User: What surface does this antibody Fv cover on its target, a YCII-related domain-containing protein?

Target: MAWFIKTETFRWPHSQLLPHLRAHHRWVERLRGEGVVISSGYLVDDESRPGGGGLLLLQAEDHAAAEALVRQDPMVLSGGVDWRLQGWKPAVGDLGVH

Starting Fv: VH: EVQLVESGGGLVKPGGSLRLSCAASGFTLSDYVMHWVRQAPGKGLEWVSSIVWIVGNRYYADSVKGRFTISRDNSGNSLFLQMNSLRVEDTAVYYCARTTSYFENDRLVIKFGNWGQGTLVTVSS VL: QSVLTQTPSASGTPGQRVTISCSGSRSNIDRNYLYWFQQFPGAAPQLLIYRADKRHSGVPARFSGSKSDTSASLAISGLRSEDEAHYYCAAFDRTRNTTVFGGGTKVTVL

A model of the two together, with the target as the first chain:
């Protein structure tokens, strides 16, 4: 198993993305309930305000498997975000992200 | 129609190896959580192993960890259990099973809806 | 020894109500991941109840599930001879990060 980071930037106004964000949170909740190692969060500015993007941290067998899962993300399916998927090799530290 | 068909059971000596297969039809196996569950003769059910969605996280019962390996072939839509260093207490009928999930009124529902017929593994001298 | 504890047997005459219990812990008795299975001799288990009290498709209304603190129950009202089987509870255990099963209850119809 390897780690992957999916980052996204909103193309659409937050109000237009809101139903897709709700669907995304349900999707992540379902995945976690079934044993997928995954965490979702907002990217924020210097004042901890949401800055029009998100980050998804997940485990998968390989990049192709991670991409296949990410393409089911309601945010990605909406067409309302630009997104990028990268592998992450932990080098130092251990954070119990929840 | 969802179907799960196990195969590969048989008689094997202690310390030996065996590979079980589960052929899935009516659904894409990597879109679900798949499980192996076993039942020793005259005993209850025991969860053995799971593999999770396309991402492939794998989980094992302590009794089989390090000896058994769950895997799948997505192109062949099949689940496998490689069993090494077999012991007499591994004697059981082995079932493959699928769980499904969905939201009902904002509540997550997860259910074990589908089971195969089982394949018998006998570990005996 | 099973992580979930069930009594090994229960019996009744046709038309009676039979209740089967399943005892667990705070780490596994949770409404969202609590199941009951029926198994006939020589056959695979079949799902009866999921989410503690929801009947699977095609399961008669005489089967009902319930949960309290660290226990689950399956009740069969209007017992029929076709209900003679083994019944298993199952739950997701958060400390083991796995599904655990009860030892089973054989229901006999007299």
């Amino acid at each position: 198993m390897a780690w992957f980071i999916k980052t996204e930037t909103f193309r659409w106004p937050h109000s237009q993305l809101l139903p897709h964000l709700r669907a995304h949170h349900r999707w992540v909740e379902r995945l976690r309930g079934e044993g997928v190692v995954i965490s979702s969060g907002y990217l924020v500015d210097d004042e901890s305000r949401p800055g029009g993007g998100g980050l998804l941290l997940l485990q998968a067998e390989d990049h192709a498997a991670a991409e296949a899962l990410v393409r089911q993300d309601p945010m990605v399916l909406s067409g309302g975000v630009d997104w990028r998927l990268q592998g992450w090799k932990p080098a130092v530290g251990d954070l119990g992200v929840h | 129609e969802v179907q799960l068909v196990e195969s590969g059971g048989g008689l094997v000596k202690p310390g030996g190896s065996l590979r079980l297969s589960c052929a899935a039809s009516g659904f894409t196996l990597s879109d679900y959580v798949m499980h192996w569950v076993r039942q020793a003769p005259g005993k209850g059910l025991e969860w053995v192993s799971s593999i999770v969605w396309i991402v492939g996280n794998r989980y094992y019962a302590d009794s089989v960890k390090g000896r058994f390996t769950i895997s799948r072939d997505n192109s062949g839509n099949s689940l496998f259990l490689q069993m090494n260093s077999l012991r007499v207490e591994d004697t059981a009928v082995y079932y493959c099973a699928r769980t499904t999930s969905y939201f009902e009124n904002d509540r997550l529902v997860i259910k074990f809806g589908n089971w195969g017929q089982g394949t018998l593994v006998t570990v005996s001298s | 020894q099973s992580v979930l504890t069930q009594t090994p047997s229960a019996s009744g005459t046709p038309g009676q109500r039979v209740t089967i219990s399943c005892s667990g812990s705070r780490s596994n008795i949770d409404r969202n991941y609590l199941y009951w299975f029926q198994q006939f001799p020589g056959a695979a288990p079949q799902l009866l109840i999921y989410r503690a009290d929801k009947r699977h498709s095609g399961v008669p209304a005489r089967f009902s599930g319930s949960k309290s603190d660290t226990s689950a129950s399956l009740a069969i009202s209007g017992l029929r001879s076709e209900d003679e089987a083994h019944y298993y509870c199952a739950a997701f255990d958060r400390t083991r990060n796995t599904t655990v099963f009860g030892g089973g209850t054989k229901v006999t119809v007299l």

Reply: It covers a helix running through R26, R30 and E34, the loop that follows at G35 and V36, and a neighbouring patch from Q59 to L69. CDR-H3 lies along the helix, and CDR-H2 reaches across the loop and the patch. Binder residues carry H: or L:, target residues have no prefix, and numbering is sequential along each chain. All structures and binding effects here are computed, and only experiments could confirm them.

User: What does H:W53K + H:N57K do in the first trial?

Reply: It is predicted to be beneficial, and the variant becomes the parent sequence. H:K53 gives up the tryptophan's packing against R30 and L31 but turns a hydrogen bond with E34 into a salt bridge. H:K57 keeps the contacts with M1 and Q59 and also reaches V37. Together, these gains may outweigh placing a positive charge near R30.

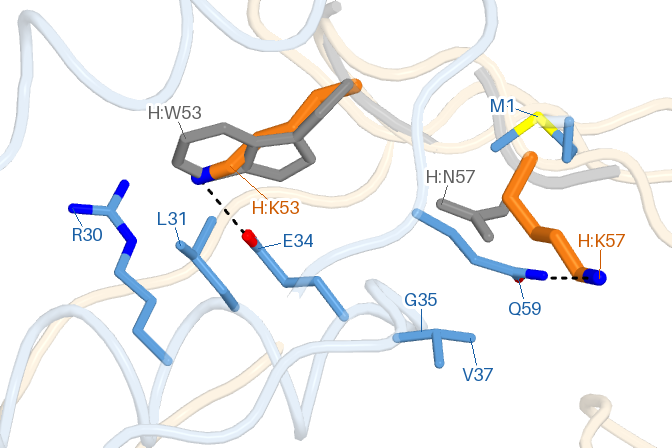
H:W53K + H:N57K near R30, E34, V37 and Q59, with old side chains gray, new ones orange and target residues blue. Only one of the repeated predictions is pictured each time, with dashes for its possible hydrogen bonds; the description keeps to bonds found in a majority of the models.

User: What about H:S101W + H:L108H?

Reply: The modelled interaction gets much weaker. In the parent sequence, H:S101 hydrogen-bonds to R30 and E34, while H:L108 rests against R30. The variant cannot be placed reliably, so crowding of the helix by tryptophan is only a possible explanation.

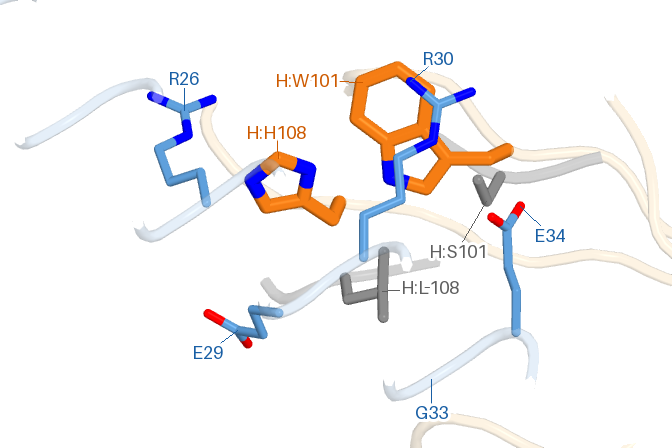
H:S101W + H:L108H laid onto the parent sequence's pose, beside R30 and E34.

User: And H:D31N + H:I110L?

Reply: This pair is predicted to be neutral and is not kept. Neither residue at H:31 makes a lasting target contact. H:I110 sits against G33, whereas leucine only grazes G33 and E34, apparently at little cost.

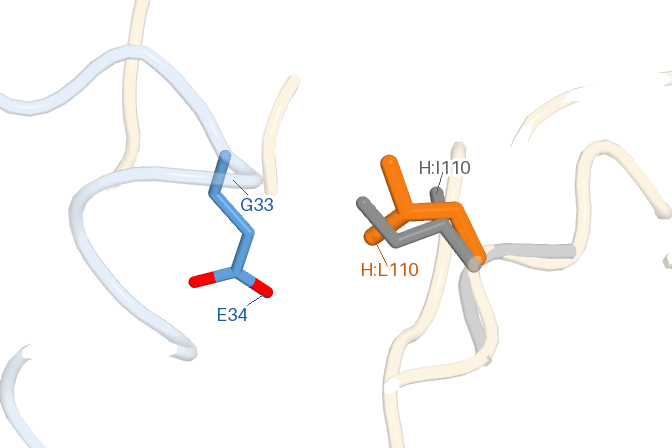
H:I110L beside G33 and E34.

User: How does H:V55Y + H:K57Q fare?

Reply: It is predicted to be strongly deleterious. H:V55 nestles among V36, A60 and L69 and forms a backbone-to-backbone hydrogen bond with E61, while H:K57 touches M1, V37 and Q59. Tyrosine may be too large for the valine's space, but there is no dependable structure for the variant, and glutamine could contribute too.

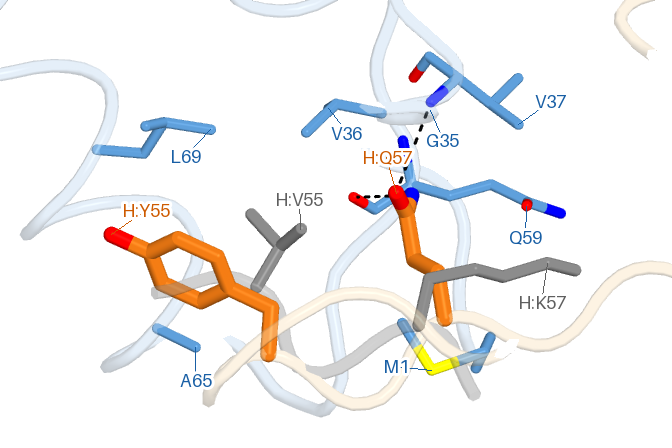
H:V55Y + H:K57Q with M1, V36, V37, Q59 and L69.

User: What happens with H:I54V + L:T99W?

Reply: The modelled interaction gets stronger, and both mutations join the parent sequence. Valine touches A68 and L69 just as isoleucine does, and neither residue at L:99 steadily engages the target. Nearby, H:K53 picks up packing against L31, but the contacts offer no clear explanation for the gain.

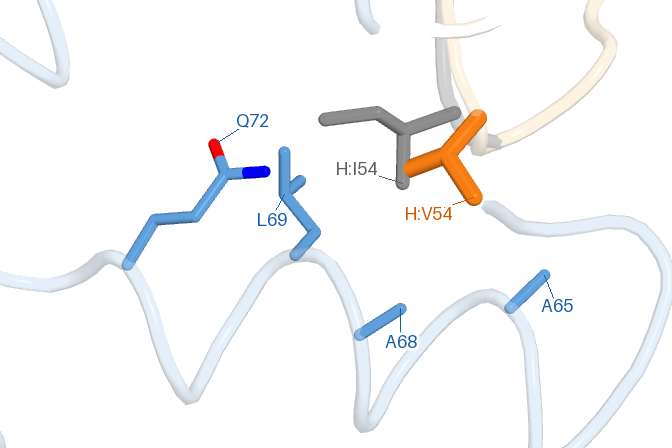
H:I54V beside A65, A68 and L69.

User: What does H:V52A + L:Y33F do?

Reply: It makes the modelled interaction much weaker. H:V52 lies against G35 and V36, which alanine hardly reaches, and H:K53 loses its contact with L31. The faint touch of L:Y33 on G33 also disappears. Looser packing over the target loop is a plausible cause, though the trial does not separate the mutations.

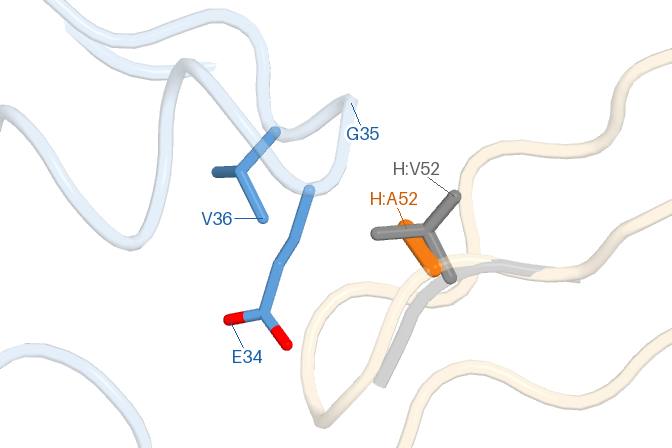
H:V52A beside E34, G35 and V36.

User: How about H:G56F + H:F103P?

Reply: The predicted effect is strongly deleterious. H:G56 only brushes M1 and E61, while H:F103 leans on R26 and E29. No trustworthy pose emerges for the variant. Proline removes the aromatic ring, and either replacing glycine or introducing proline could distort a binding loop.

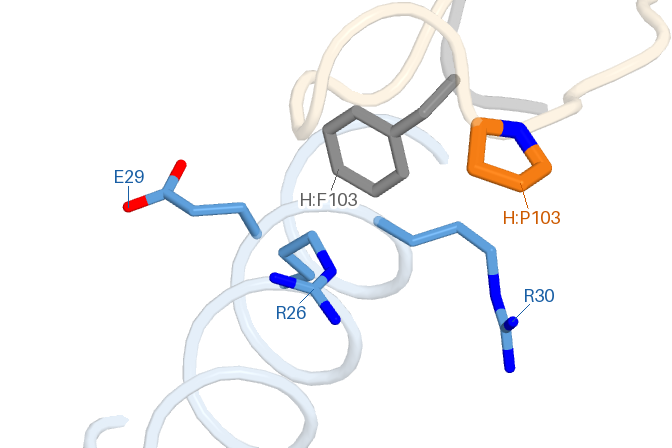
H:F103P beside R26, E29 and R30.

User: And H:R107E + L:F92K?

Reply: This is predicted to be beneficial, and both mutations are carried forward. L:F92 has no stable target contact, but lysine there donates a hydrogen bond to the backbone of G33. Carbonyls near the end of a helix often suit such a positive donor. H:107 makes no steady contact before or after. Elsewhere, H:K53 is no longer close to the like charge of R30, and H:S101 trades its hydrogen bonds to R30 for packing, so the new bond may be only part of the reason.

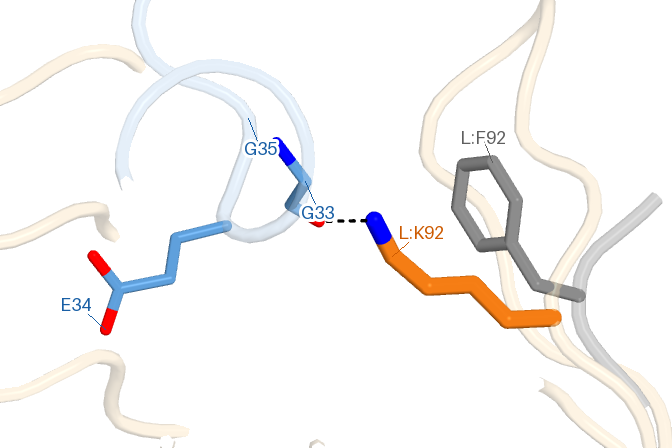
L:F92K beside G33, E34 and G35.

User: What comes of H:G56P + H:L108K?

Reply: The modelled interaction becomes far weaker. Lysine would put a positive charge where leucine lies against R30, and proline would restrict the backbone at a glycine near M1 and E61. Both explanations are tentative because the variant's placement is uncertain.

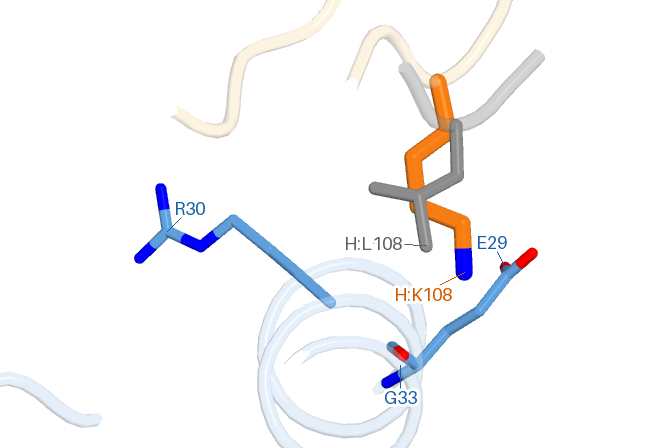
H:L108K laid onto the parent sequence's pose, near E29, R30 and G33.

User: What about H:Y59F + H:F103L?

Reply: It is predicted to be deleterious. Without the tyrosine hydroxyl, H:59 loses its hydrogen bond to the G35 backbone and scarcely meets that residue. Leucine at H:103 retains R26 but loses E29. H:S101 regains hydrogen bonds to R30, which apparently does not make up the difference.

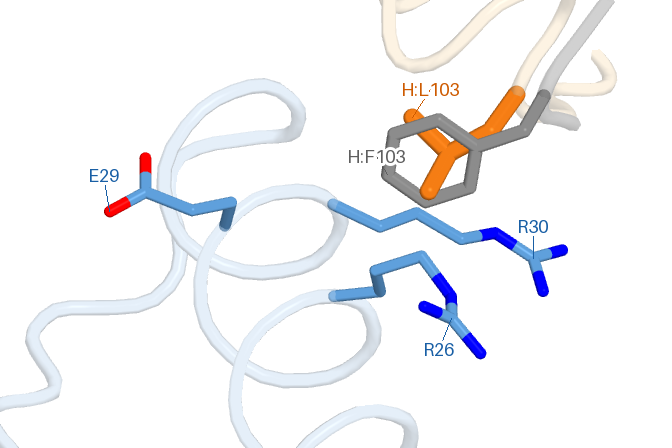
H:F103L beside R26, E29 and R30.

User: How does H:K57F + H:L108F turn out?

Reply: The modelled interaction gets much weaker. Phenylalanine at H:57 lies against M1, V37 and Q59 but cannot supply lysine's hydrogen bond to Q59. H:F108 keeps R30 and adds G33, while H:I110 loses G33 and H:K53 comes close to R30 again. The missing bond and the renewed repulsion may both matter.

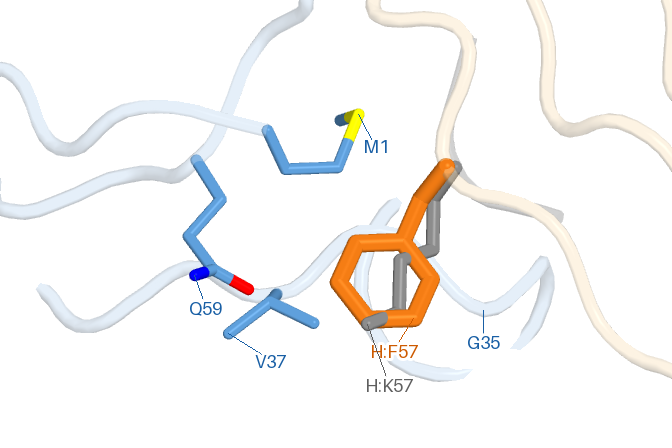
H:K57F with M1, V37 and Q59.

User: And H:D106M + H:L108F?

Reply: This pair is predicted to be strongly deleterious. The salt bridge from H:D106 to R26 vanishes, and methionine finds no lasting contact in its place. H:F108 again touches R30 and G33, with H:K53 near R30. Losing the charge pair is a likely cost, but both trials containing H:L108F fare badly, so that mutation may share the blame.

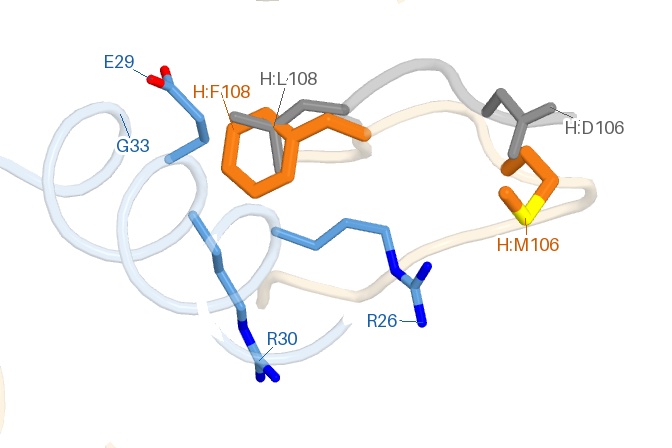
H:D106M + H:L108F beside R26, R30 and G33.

User: What does H:V33I + H:F103M do?

Reply: The modelled interaction gets weaker. Isoleucine at H:33 preserves the contact with E34, but methionine at H:103 settles against R30 instead of R26 and E29. The H:D106 salt bridge and the contact between H:V52 and V36 also go, suggesting that the disturbance spreads beyond the mutated sites.

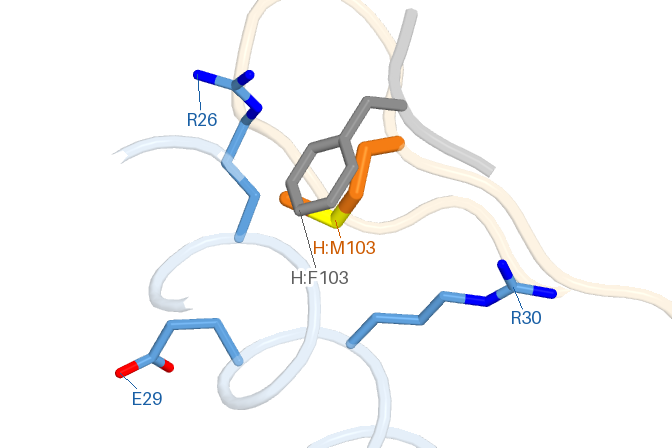
H:F103M beside R26, E29 and R30.

User: How about H:R58Y + H:D106E?

Reply: A deleterious effect is predicted. Tyrosine gives up the salt bridge between H:R58 and E61 and merely skims M1. Glutamate at H:106 still pairs with R26, which makes the lost bridge to E61 the likelier cause, although the longer acid is not tested alone and H:K53 also ends up near R30.

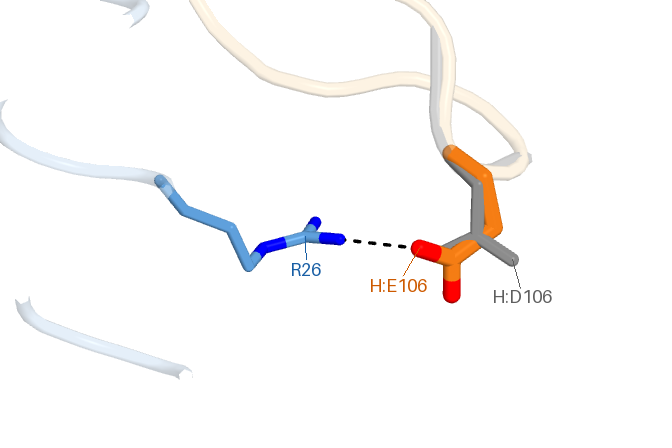
H:D106E beside R26.

User: What happens with H:V52Y + H:F103H?

Reply: The modelled interaction weakens sharply. Tyrosine may not fit where valine meets G35 and V36, and histidine offers R26 and E29 a smaller, more polar ring than phenylalanine. The variant has no reliable binding arrangement against which to check either idea.

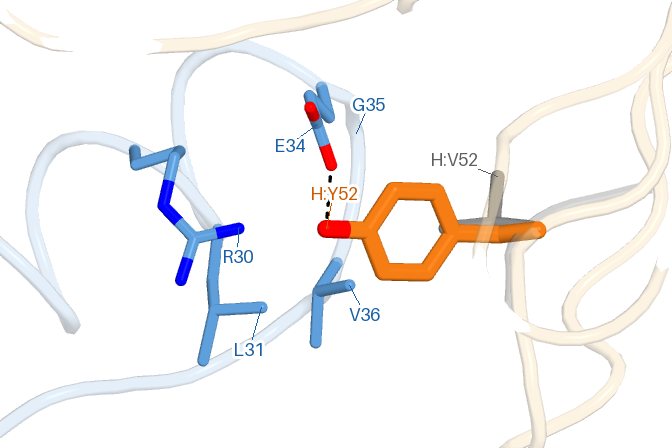
H:V52Y with E34, G35 and V36.

User: And H:K53W + H:K57N?

Reply: Restoring these starting residues is predicted to be deleterious, so the lysines stay. Tryptophan packs more widely, against R30, L31, E34 and L69, but has only a hydrogen bond to E34 in place of the salt bridge. Asparagine keeps M1 and Q59 while losing V37. This agrees with the first trial and suggests that the charge pair, the longer reach at H:57, or both are worth more than the aromatic packing.

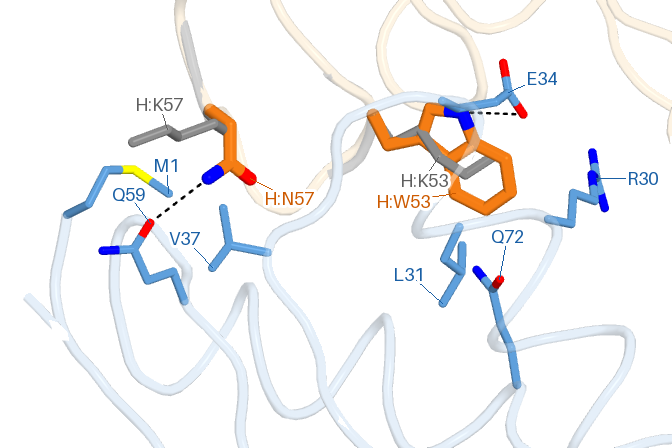
H:K53W + H:K57N with R30, L31, E34, V37 and Q59.

User: Which design comes out best overall?

Reply: It is the one carrying H:W53K + H:I54V + H:N57K + H:R107E + L:F92K + L:T99W. Its modelled interaction is much stronger than that of the starting Fv, and its interface is predicted with confidence.

Final Fv: VH: EVQLVESGGGLVKPGGSLRLSCAASGFTLSDYVMHWVRQAPGKGLEWVSSIVKVVGKRYYADSVKGRFTISRDNSGNSLFLQMNSLRVEDTAVYYCARTTSYFENDELVIKFGNWGQGTLVTVSS VL: QSVLTQTPSASGTPGQRVTISCSGSRSNIDRNYLYWFQQFPGAAPQLLIYRADKRHSGVPARFSGSKSDTSASLAISGLRSEDEAHYYCAAKDRTRNTWVFGGGTKVTVL

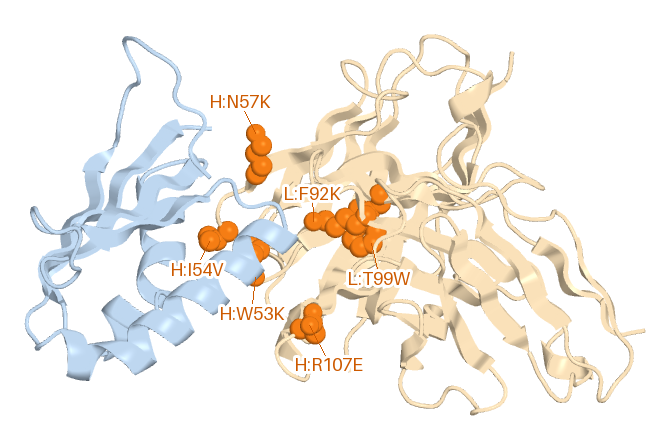
The whole final complex, with the target pale blue, the binder pale orange and side chains that differ from the start as orange spheres.

User: So what does this target want from a binder?

Reply: The predictions favor compact hydrophobic packing surrounded by matched charges and hydrogen bonds, though mutations come in pairs, so individual roles are inferred. In CDR-H2, valines at H:52, H:54 and H:55 cover G35, V36, A60, A68 and L69. Positive side chains at H:53 and H:58 pair with E34 and E61, and an acid at H:106 pairs with R26. H:K57 hydrogen-bonds to Q59, while H:Y59 and L:K92 bond to the backbone at G35 and G33. Along the helix, the favored residues are a small polar serine at H:101, phenylalanine at H:103 and leucine at H:108.

The predictions argue against bulky rings at H:52, H:55, H:101 and H:108, shrinking H:52 to alanine, and replacing H:G56 or H:F103. They also disfavor trading a salt bridge or hydrogen bond at H:53, H:57, H:58, H:59 or H:106 for a more hydrophobic side chain.